The target is the enzyme that acetylates the N-terminal alanine of ribosomal protein bS18, here from Lachnospira, and the chain shown may be one domain of it.

Target sequence: MNNIDIDILKEEDLDEVSRIEEETFSTPWSRDSFKDTIDNDNTLYLVAYKDGEVAGYAGLWQSLDEGEITNVAIDSRFRRLGIAYKLMNILEEKGHERGINAFFLEVRESNDKAIKLYEKLGFKHLGKRKNFYEKPREDALIMSKIINNDNN

The binder is a nanobody, a single antibody domain that reaches its target through three loops, CDR1, CDR2 and CDR3. Residues are numbered straight along each chain, not by an antibody scheme.

Starting nanobody: DVQLVESGGGSVQAGGSLRLSCAASGKDLIVYDVGWFRQAPGKEREGVAAGRFFTGKTYYADSVKGRFTVSLDNAENTVYLQMNSLKPEDTALYYCAARDFGARLSIDPEEYDYWGQGTQVTVSS

Predicted complex (target, then binder):
């Protein structure tokens, strides 16, 4: 299970990324929404491949030195192979290379698996935004990670 | 939504100091941009200061730079505006307001969604 390649989202990936998005989320991004990130200097989107197949993706929007992580999804066929963890590590590394020093994300408060993954990656609970999600209505947990080594 | 409550206003002589508080219930202020705004009689509401506290970023109107400081006490879920070297021109009704994080920190009142009711500051010469 060690042939996982990760690279920048490309146009040839859009059909498979869109399929995974539609199978994963109740309010999925469109294919065109993913296409628009390819030419957008304020975004960073990565795709994971397992044996040449699209297995998952993760991305962020950058504003100055801050990054909002917006999508993390793994194809159901490729779960439990550590791909989300690897995607997130590389996303953070590449984001930091572009000048991001603070990452944040929103996650459904009920999504225990995602929260545990983010905690393992060093994200911390920052606070909550009430009724942030719809379908179903749910609070968001806001999590953040600051990369600058100010821990003296 | 009126879950923000300002306090700490009052009367002070020019050169004096006041600390305003903006307390929230039902909202964790650390996950919002929080701003201070003011409106003097007969004038438009104007931005004074704003903070994005999890990164430590702040932004100030030129008229208050070096005199005012915005901060968060996360344990008390309260944002403060420390106002030093007060001038009669600082006399106004002061408001706190909050919004979801924007692309950049802003003191434009039109960009803020949740508002308090205000606390009066009066600076006499």

All structures here are models, and each judgement of binding is a computer's estimate from the modelled interface, not a laboratory result.

The starting design sits across several strands of the target and the loops beside them. In CDR1, Asp28, Ile30, Val31 and Tyr32 lie along the target's Leu126 to Arg129, and Val31 also reaches Ile142. In CDR2, Phe54 fills a patch formed by the target's Phe104, Leu126 and Ser144, while Arg52 and Lys57 form salt bridges with its acidic residues, Glu66 for both and Asp65 for Lys57 as well. Thr55 hydrogen-bonds to Glu66. In CDR3, Asp100 lies against the target's Arg129, Phe101 against its Phe104, and the backbone of Ala103 hydrogen-bonds to its Ser63. This design is the first reference. A mutation that improves on the reference is carried forward; otherwise the reference stays.

## Round 1: Asp100 to Glu

Asp100 in CDR3 rests against the target's Arg129. What happens when this acid becomes one carbon longer?

The mutant is a far poorer predicted binder, and the reference stays. The model offers no reliable placement for Glu100. Since the negative charge is kept, lost charge cannot be the cause; the added length is the only difference, and the contacts don't show why it should matter so much.

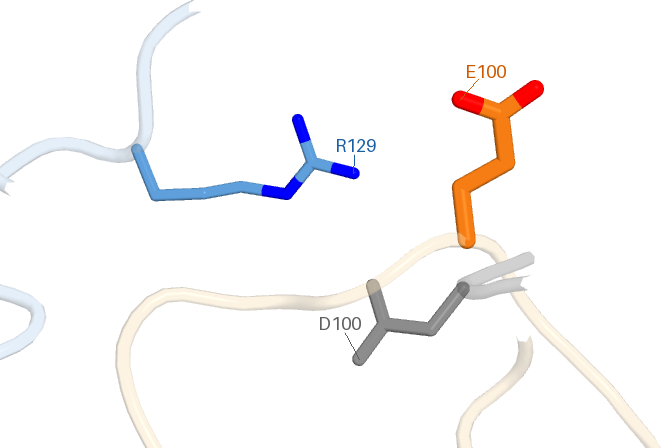
Asp100 to Glu beside the target's Arg129, with the old side chain in gray, the new one in orange and the target's residue in blue. Throughout, dashed lines are the polar contacts of just the one model drawn; a bond that most other predictions lack is treated as absent in the text.

## Round 2: Gly26 to Glu and Val31 to Tyr

Gly26 makes only slight contact with the target's Lys130. Val31 sits against Leu126, Gly127 and Ile142, and its backbone hydrogen-bonds to Arg129. Does the pair gain from an acid near a lysine and a larger side chain at 31?

The pair is predicted to bind far more weakly, so the reference is unchanged. Neither new residue has a dependable modelled position. Tyrosine may be too bulky for valine's place, but the two mutations are not separated.

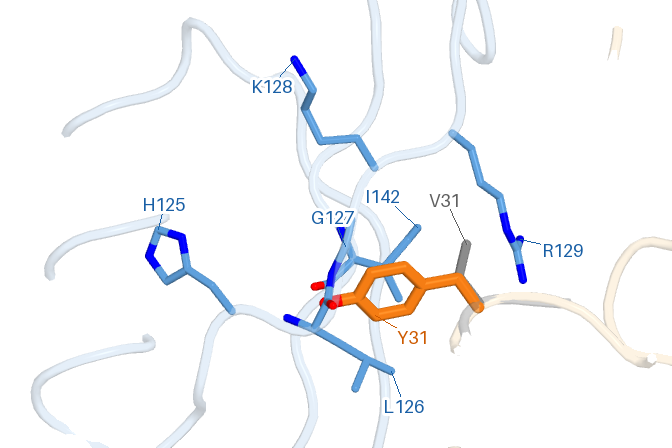
Val31 to Tyr, laid onto the earlier design's pose, with the target's His125, Leu126, Gly127, Lys128, Arg129 and Ile142.

## Round 3: Val31 to Ile

The reference still has Val31, in contact with the target's Leu126, Gly127 and Ile142. Can this greasy spot use one more carbon?

Even this small mutation makes a far poorer predicted binder, and Val31 remains. No trustworthy pose shows where isoleucine goes. Polarity hardly changes, so the likely issue is size: the space around position 31 may be closely matched to valine.

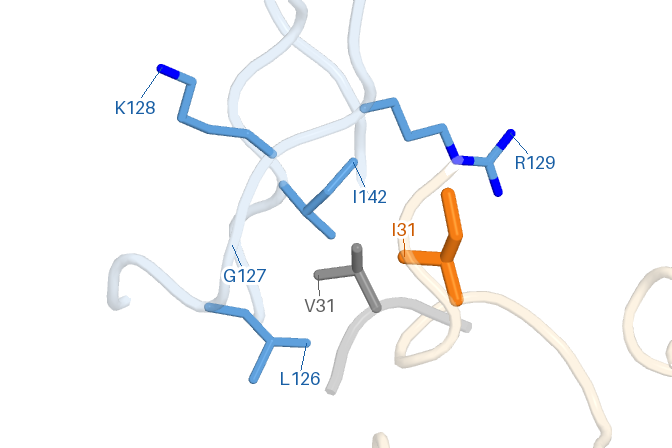
Val31 to Ile, with the target's Leu126, Gly127, Lys128, Arg129 and Ile142.

## Round 4: Tyr32 to Arg and Lys57 to Arg

Tyr32 lies on the target's Arg129, and Lys57 forms salt bridges with Asp65 and Glu66. Would arginine serve at both positions?

Far weaker binding is predicted, and the reference holds. The modelled contacts of both arginines are too uncertain to read. Lys57 to Arg keeps the positive charge, whereas Tyr32 to Arg removes an aromatic ring, perhaps the more serious change, though the pair cannot prove it.

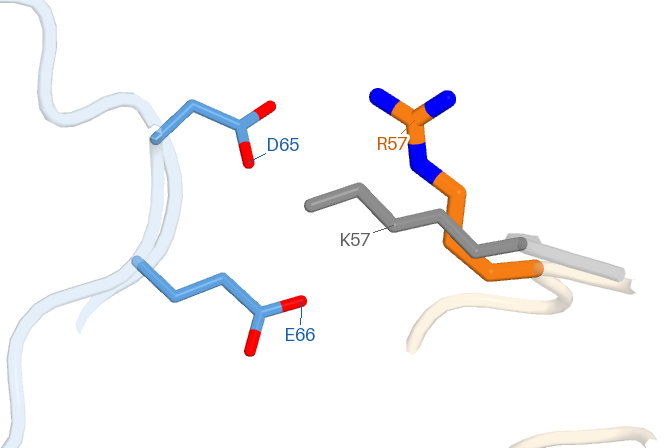
Lys57 to Arg, laid onto the earlier design's pose, with the target's Asp65 and Glu66.

## Round 5: Tyr32 to Asn

Here Tyr32, the neighbor of the target's Arg129, is mutated alone to a small polar residue. Is polarity enough?

It seems not: the mutant is a far poorer predicted binder, and Tyr32 stays in the reference. Asn32 has no confidently modelled contacts. Asparagine lacks the broad aromatic face that tyrosine can lay against arginine, which probably explains at least part of the loss.

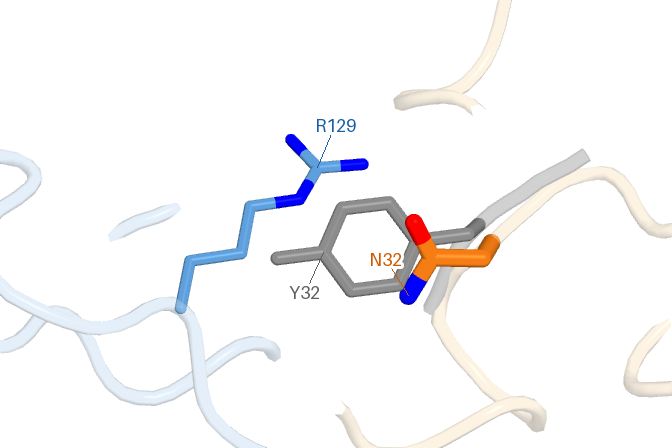
Tyr32 to Asn beside the target's Arg129.

## Round 6: Asp28 to Tyr and Asp100 to Ala

The side chain of Asp28 hydrogen-bonds to the backbone of the target's Lys128 and touches Gly127. Asp100 rests on Arg129. Can the design trade both acids for an aromatic ring and a small methyl group?

By the model's estimate this pair binds far more weakly, and both acids stay. The new residues cannot be placed with confidence. Losing two negative charges near a basic stretch of the target may hurt, but the share of each mutation is unknown.

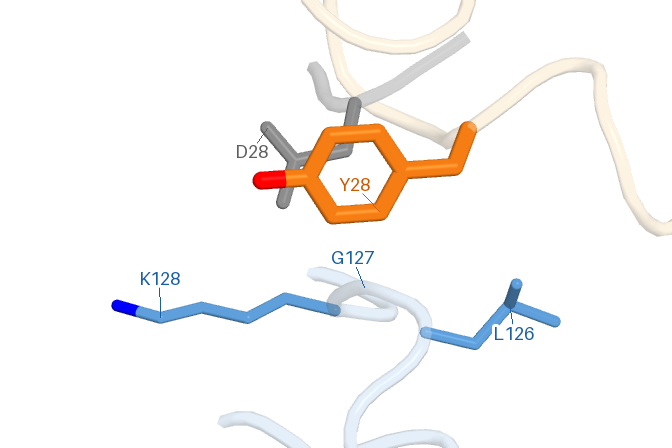
Asp28 to Tyr, with the target's Leu126, Gly127 and Lys128.

## Round 7: Thr55 to Val and Ala103 to Gly

Thr55 hydrogen-bonds to the target's Glu66 and lies against it. Ala103 uses its backbone to hydrogen-bond to Ser63. What follows if the first loses its hydroxyl and the second its methyl?

This pair is a better predicted binder and becomes the new reference, carrying Val55 and Gly103. Gly103 keeps the backbone hydrogen bond, while Val55 only grazes Glu66 and Ala102. Contacts are lost rather than gained, so they don't explain the improvement, nor which mutation brings it.

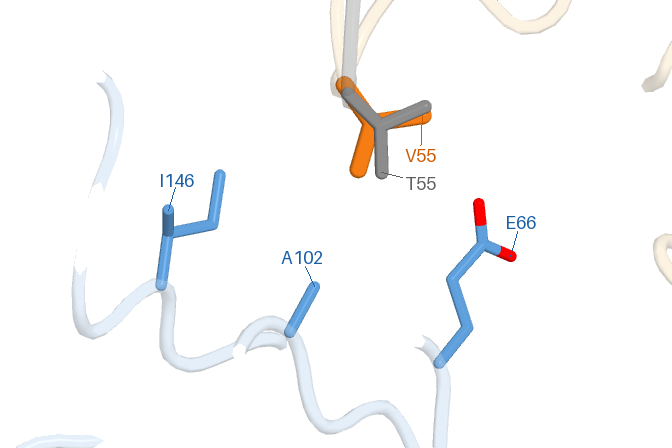
Thr55 to Val, with the target's Glu66, Ala102 and Ile146.

## Round 8: Tyr32 to Ile and Asp100 to Gln

In the new reference, Tyr32 still covers the target's Arg129, and Asp100 now forms a salt bridge with that same arginine. Do a greasy side chain and an uncharged amide make good substitutes?

The double mutant is predicted to bind far more weakly, leaving the reference as it is. Its contacts are not modelled reliably. Both mutations remove something suited to arginine, a ring in one case and a negative charge in the other, and either loss could matter.

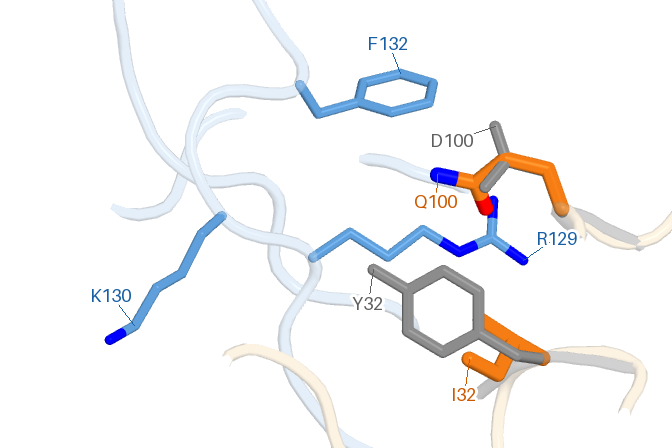
Tyr32 to Ile and Asp100 to Gln, laid onto the earlier design's pose, with the target's Arg129, Lys130 and Phe132.

## Round 9: Val31 to Ala and Arg104 to Phe

Val31 keeps its contacts with the target's Leu126, Gly127 and Ile142, and Arg104 in CDR3 lies against Leu64. How does the design fare with a smaller residue at 31 and a ring at 104?

It is a poorer predicted binder, though not drastically so, and the reference stands. Ala31 keeps the backbone hydrogen bond to Arg129 but no longer reaches Leu126; Phe104 still touches Leu64. The lost contact at 31 is a plausible cause, though Phe104 may contribute.

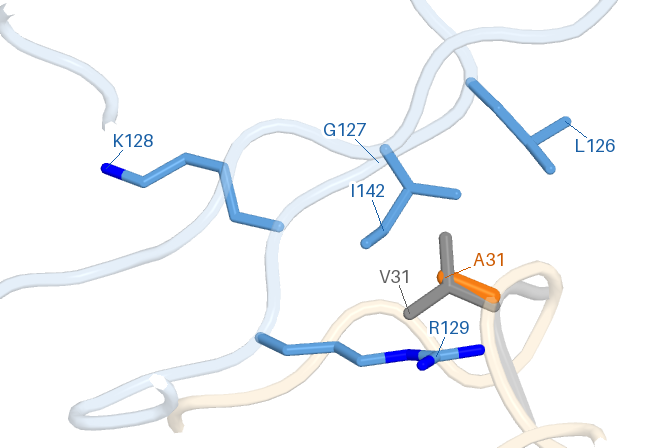
Val31 to Ala, with the target's Leu126, Gly127, Lys128, Arg129 and Ile142.

## Round 10: Phe101 to Leu

Phe101 in CDR3 meets the target's Phe104. Will a greasy side chain without a ring do the same job?

The prediction is far weaker binding, so Phe101 stays. Leu101 has no pose worth trusting. Leucine is still hydrophobic, which suggests that the ring's flat shape and greater size matter against Phe104.

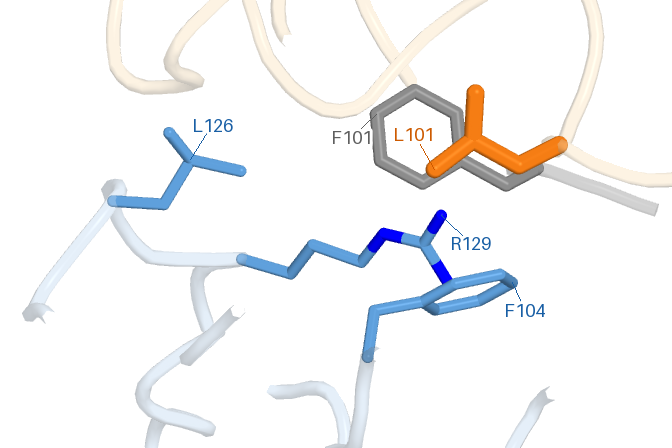
Phe101 to Leu, with the target's Phe104, Leu126 and Arg129.

## Round 11: Arg52 to Lys and Val55 to Ala

Arg52 forms a salt bridge with the target's Glu66, and nearby Val55 makes only light contact with Glu66 and Ala102. Is a positive charge at 52 all that counts, with a smaller neighbor at 55?

The result is a far poorer predicted binder, and the reference is kept. Neither replacement is placed confidently. Lysine keeps the charge but lacks arginine's broad, flat end group, which may matter beside Glu66; the part played by Ala55 remains open.

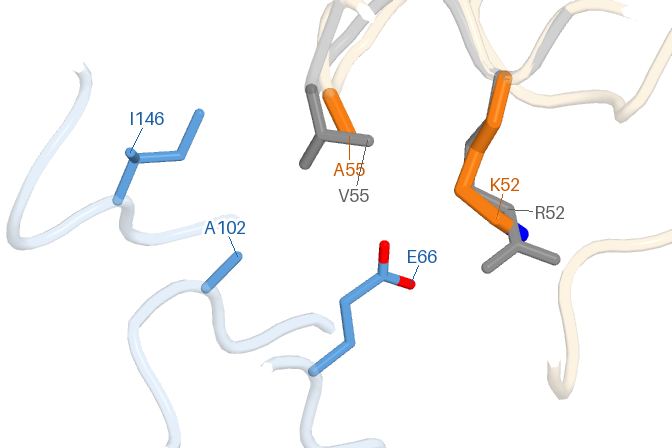
Arg52 to Lys and Val55 to Ala, laid onto the earlier design's pose, with the target's Glu66, Ala102 and Ile146.

## Round 12: Arg104 to Leu

Arg104 lies against the target's Leu64. What if this charged residue becomes leucine, with nothing else altered?

The mutant is predicted to bind more tightly, and Leu104 joins the reference. It touches the same residue, Leu64, as arginine did. The likely gain is a better match of character, with one greasy side chain against another.

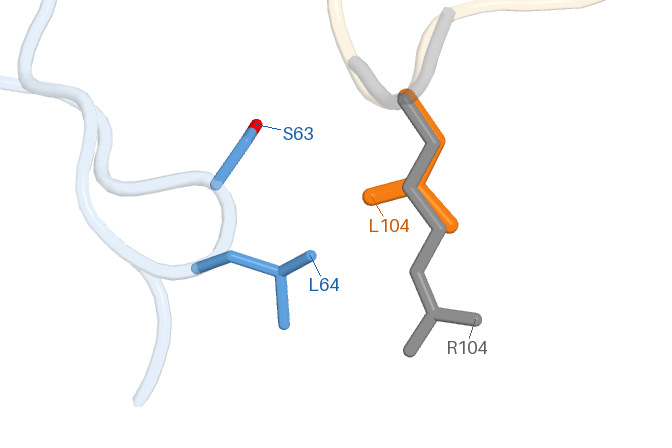
Arg104 to Leu, with the target's Ser63 and Leu64.

## Round 13: Phe54 to Leu and Val55 to Leu

Phe54 touches the target's Phe104, Leu126 and Ser144, while Val55 brushes Glu66 and Ala102. Can two leucines take over this part of CDR2?

Together they make a far poorer predicted binder, and the reference keeps Phe54 and Val55. The model gives no firm position for either leucine. Losing the ring at 54 is a reasonable suspect, but the larger residue at 55 could also be at fault.

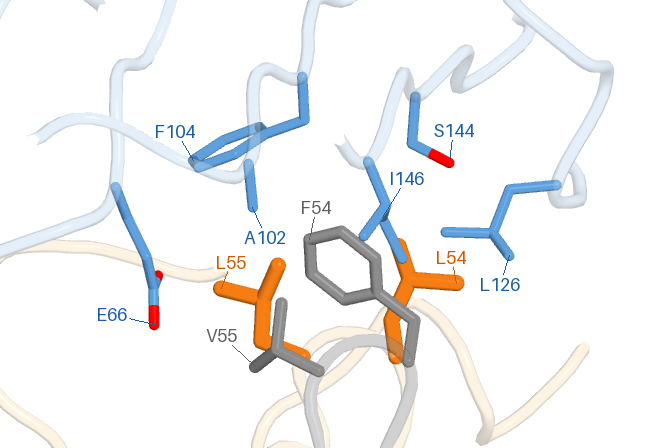
Phe54 to Leu and Val55 to Leu, laid onto the earlier design's pose, with the target's Glu66, Ala102, Phe104, Leu126, Ser144 and Ile146.

## Round 14: Val31 to Gly and Gly103 to Ser

Val31 holds its place against the target's Leu126, Gly127 and Ile142. Gly103 now has only a faint contact with Ser63. What does removing one side chain and adding another do?

Binding is predicted to be far weaker, and the reference does not change. No contacts can be read with confidence for Gly31 or Ser103. Glycine leaves nothing to fill valine's greasy site, a likely cost, while the effect of Ser103 cannot be isolated.

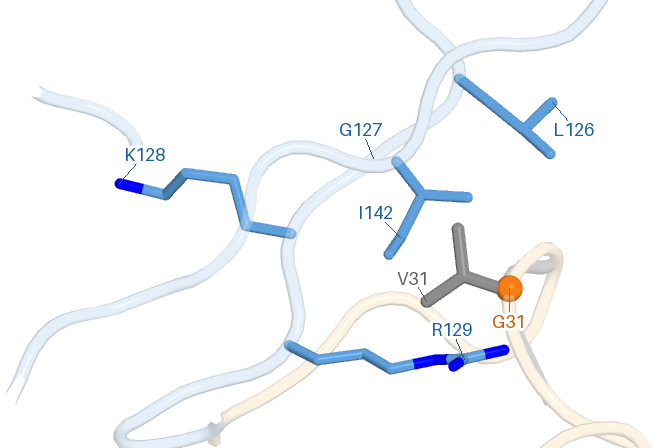
Val31 to Gly, laid onto the earlier design's pose, with the target's Leu126, Gly127, Lys128, Arg129 and Ile142.

## Round 15: Val31 to Met and Phe54 to Tyr

Val31 and Phe54 both touch the target's Leu126. Do a longer, flexible side chain at 31 and a hydroxyl on the ring at 54 suit them?

This is a far poorer predicted binder, so both original residues remain. The new side chains lack a credible pose. Methionine's length and tyrosine's added polar group are each possible problems in a mostly greasy area, and the pair doesn't tell them apart.

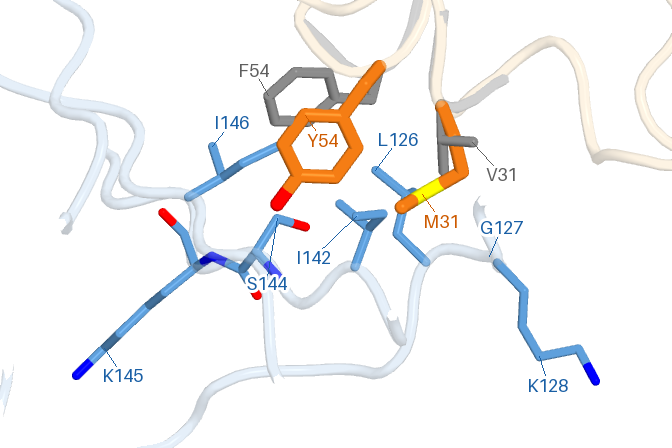
Val31 to Met and Phe54 to Tyr, laid onto the earlier design's pose, with the target's Leu126, Gly127, Lys128, Ile142, Ser144, Lys145 and Ile146.

## Round 16: Lys27 to Gln and Asp100 to Arg

Lys27 in CDR1 scarcely meets the target's Lys130. Asp100 contacts Arg129 and forms a salt bridge with it. What happens when the lysine loses its charge and the acid becomes a base?

The pair is a better predicted binder and becomes the reference. The side chain of Gln27 hydrogen-bonds to the backbone of Lys130, and Arg100 lies against both Arg129 and Phe132. These added contacts may outweigh the lost salt bridge, but the gain cannot be assigned to either mutation alone.

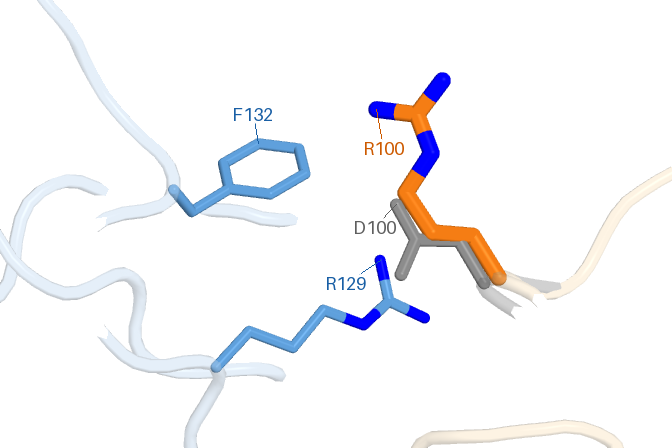
Asp100 to Arg, with the target's Arg129 and Phe132.

## The final design

The best design overall is this last reference. It carries Lys27 to Gln, Thr55 to Val, Asp100 to Arg, Ala103 to Gly and Arg104 to Leu, and it is a far better predicted binder than the starting nanobody.

Final nanobody: DVQLVESGGGSVQAGGSLRLSCAASGQDLIVYDVGWFRQAPGKEREGVAAGRFFVGKTYYADSVKGRFTVSLDNAENTVYLQMNSLKPEDTALYYCAARRFGGLLSIDPEEYDYWGQGTQVTVSS

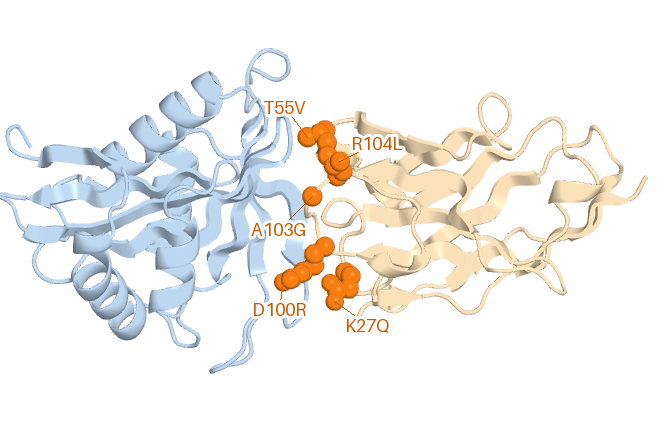
The whole final complex, with the target in pale blue, the binder in pale orange and the side chains that differ from the start as orange spheres.

## What this target wants from a binder

The predictions favor a greasy, aromatic center. Phe101 should stay aromatic against the target's Phe104, since leucine alone fails there. Phe54 also looks worth keeping, though its replacements were tried only alongside other mutations. Val31 appears to need its exact size: isoleucine fails alone, and every other replacement, smaller or larger, loses in company.

Around this center, the predictions favor Tyr32 over the target's Arg129; asparagine fails alone, and arginine and isoleucine fail in pairs. Arg52 and Lys57 suit the acidic Asp65 and Glu66, and even replacements that keep the charge give no gain, though each was tested only in a pair. Asp28 is best left in place for its hydrogen bond to the backbone of Lys128, with the same caution.

At the edges there is room to improve. Leucine at 104 suits the target's Leu64, the clearest gain because it was tested alone. Val55 and Gly103 help as a pair, as do Gln27 and Arg100. Position 100 warns against simple charge rules: glutamate fails alone beside Arg129, while arginine is accepted together with Gln27. The mutations to avoid are those that resize Val31 or strip the rings from Tyr32 and Phe101.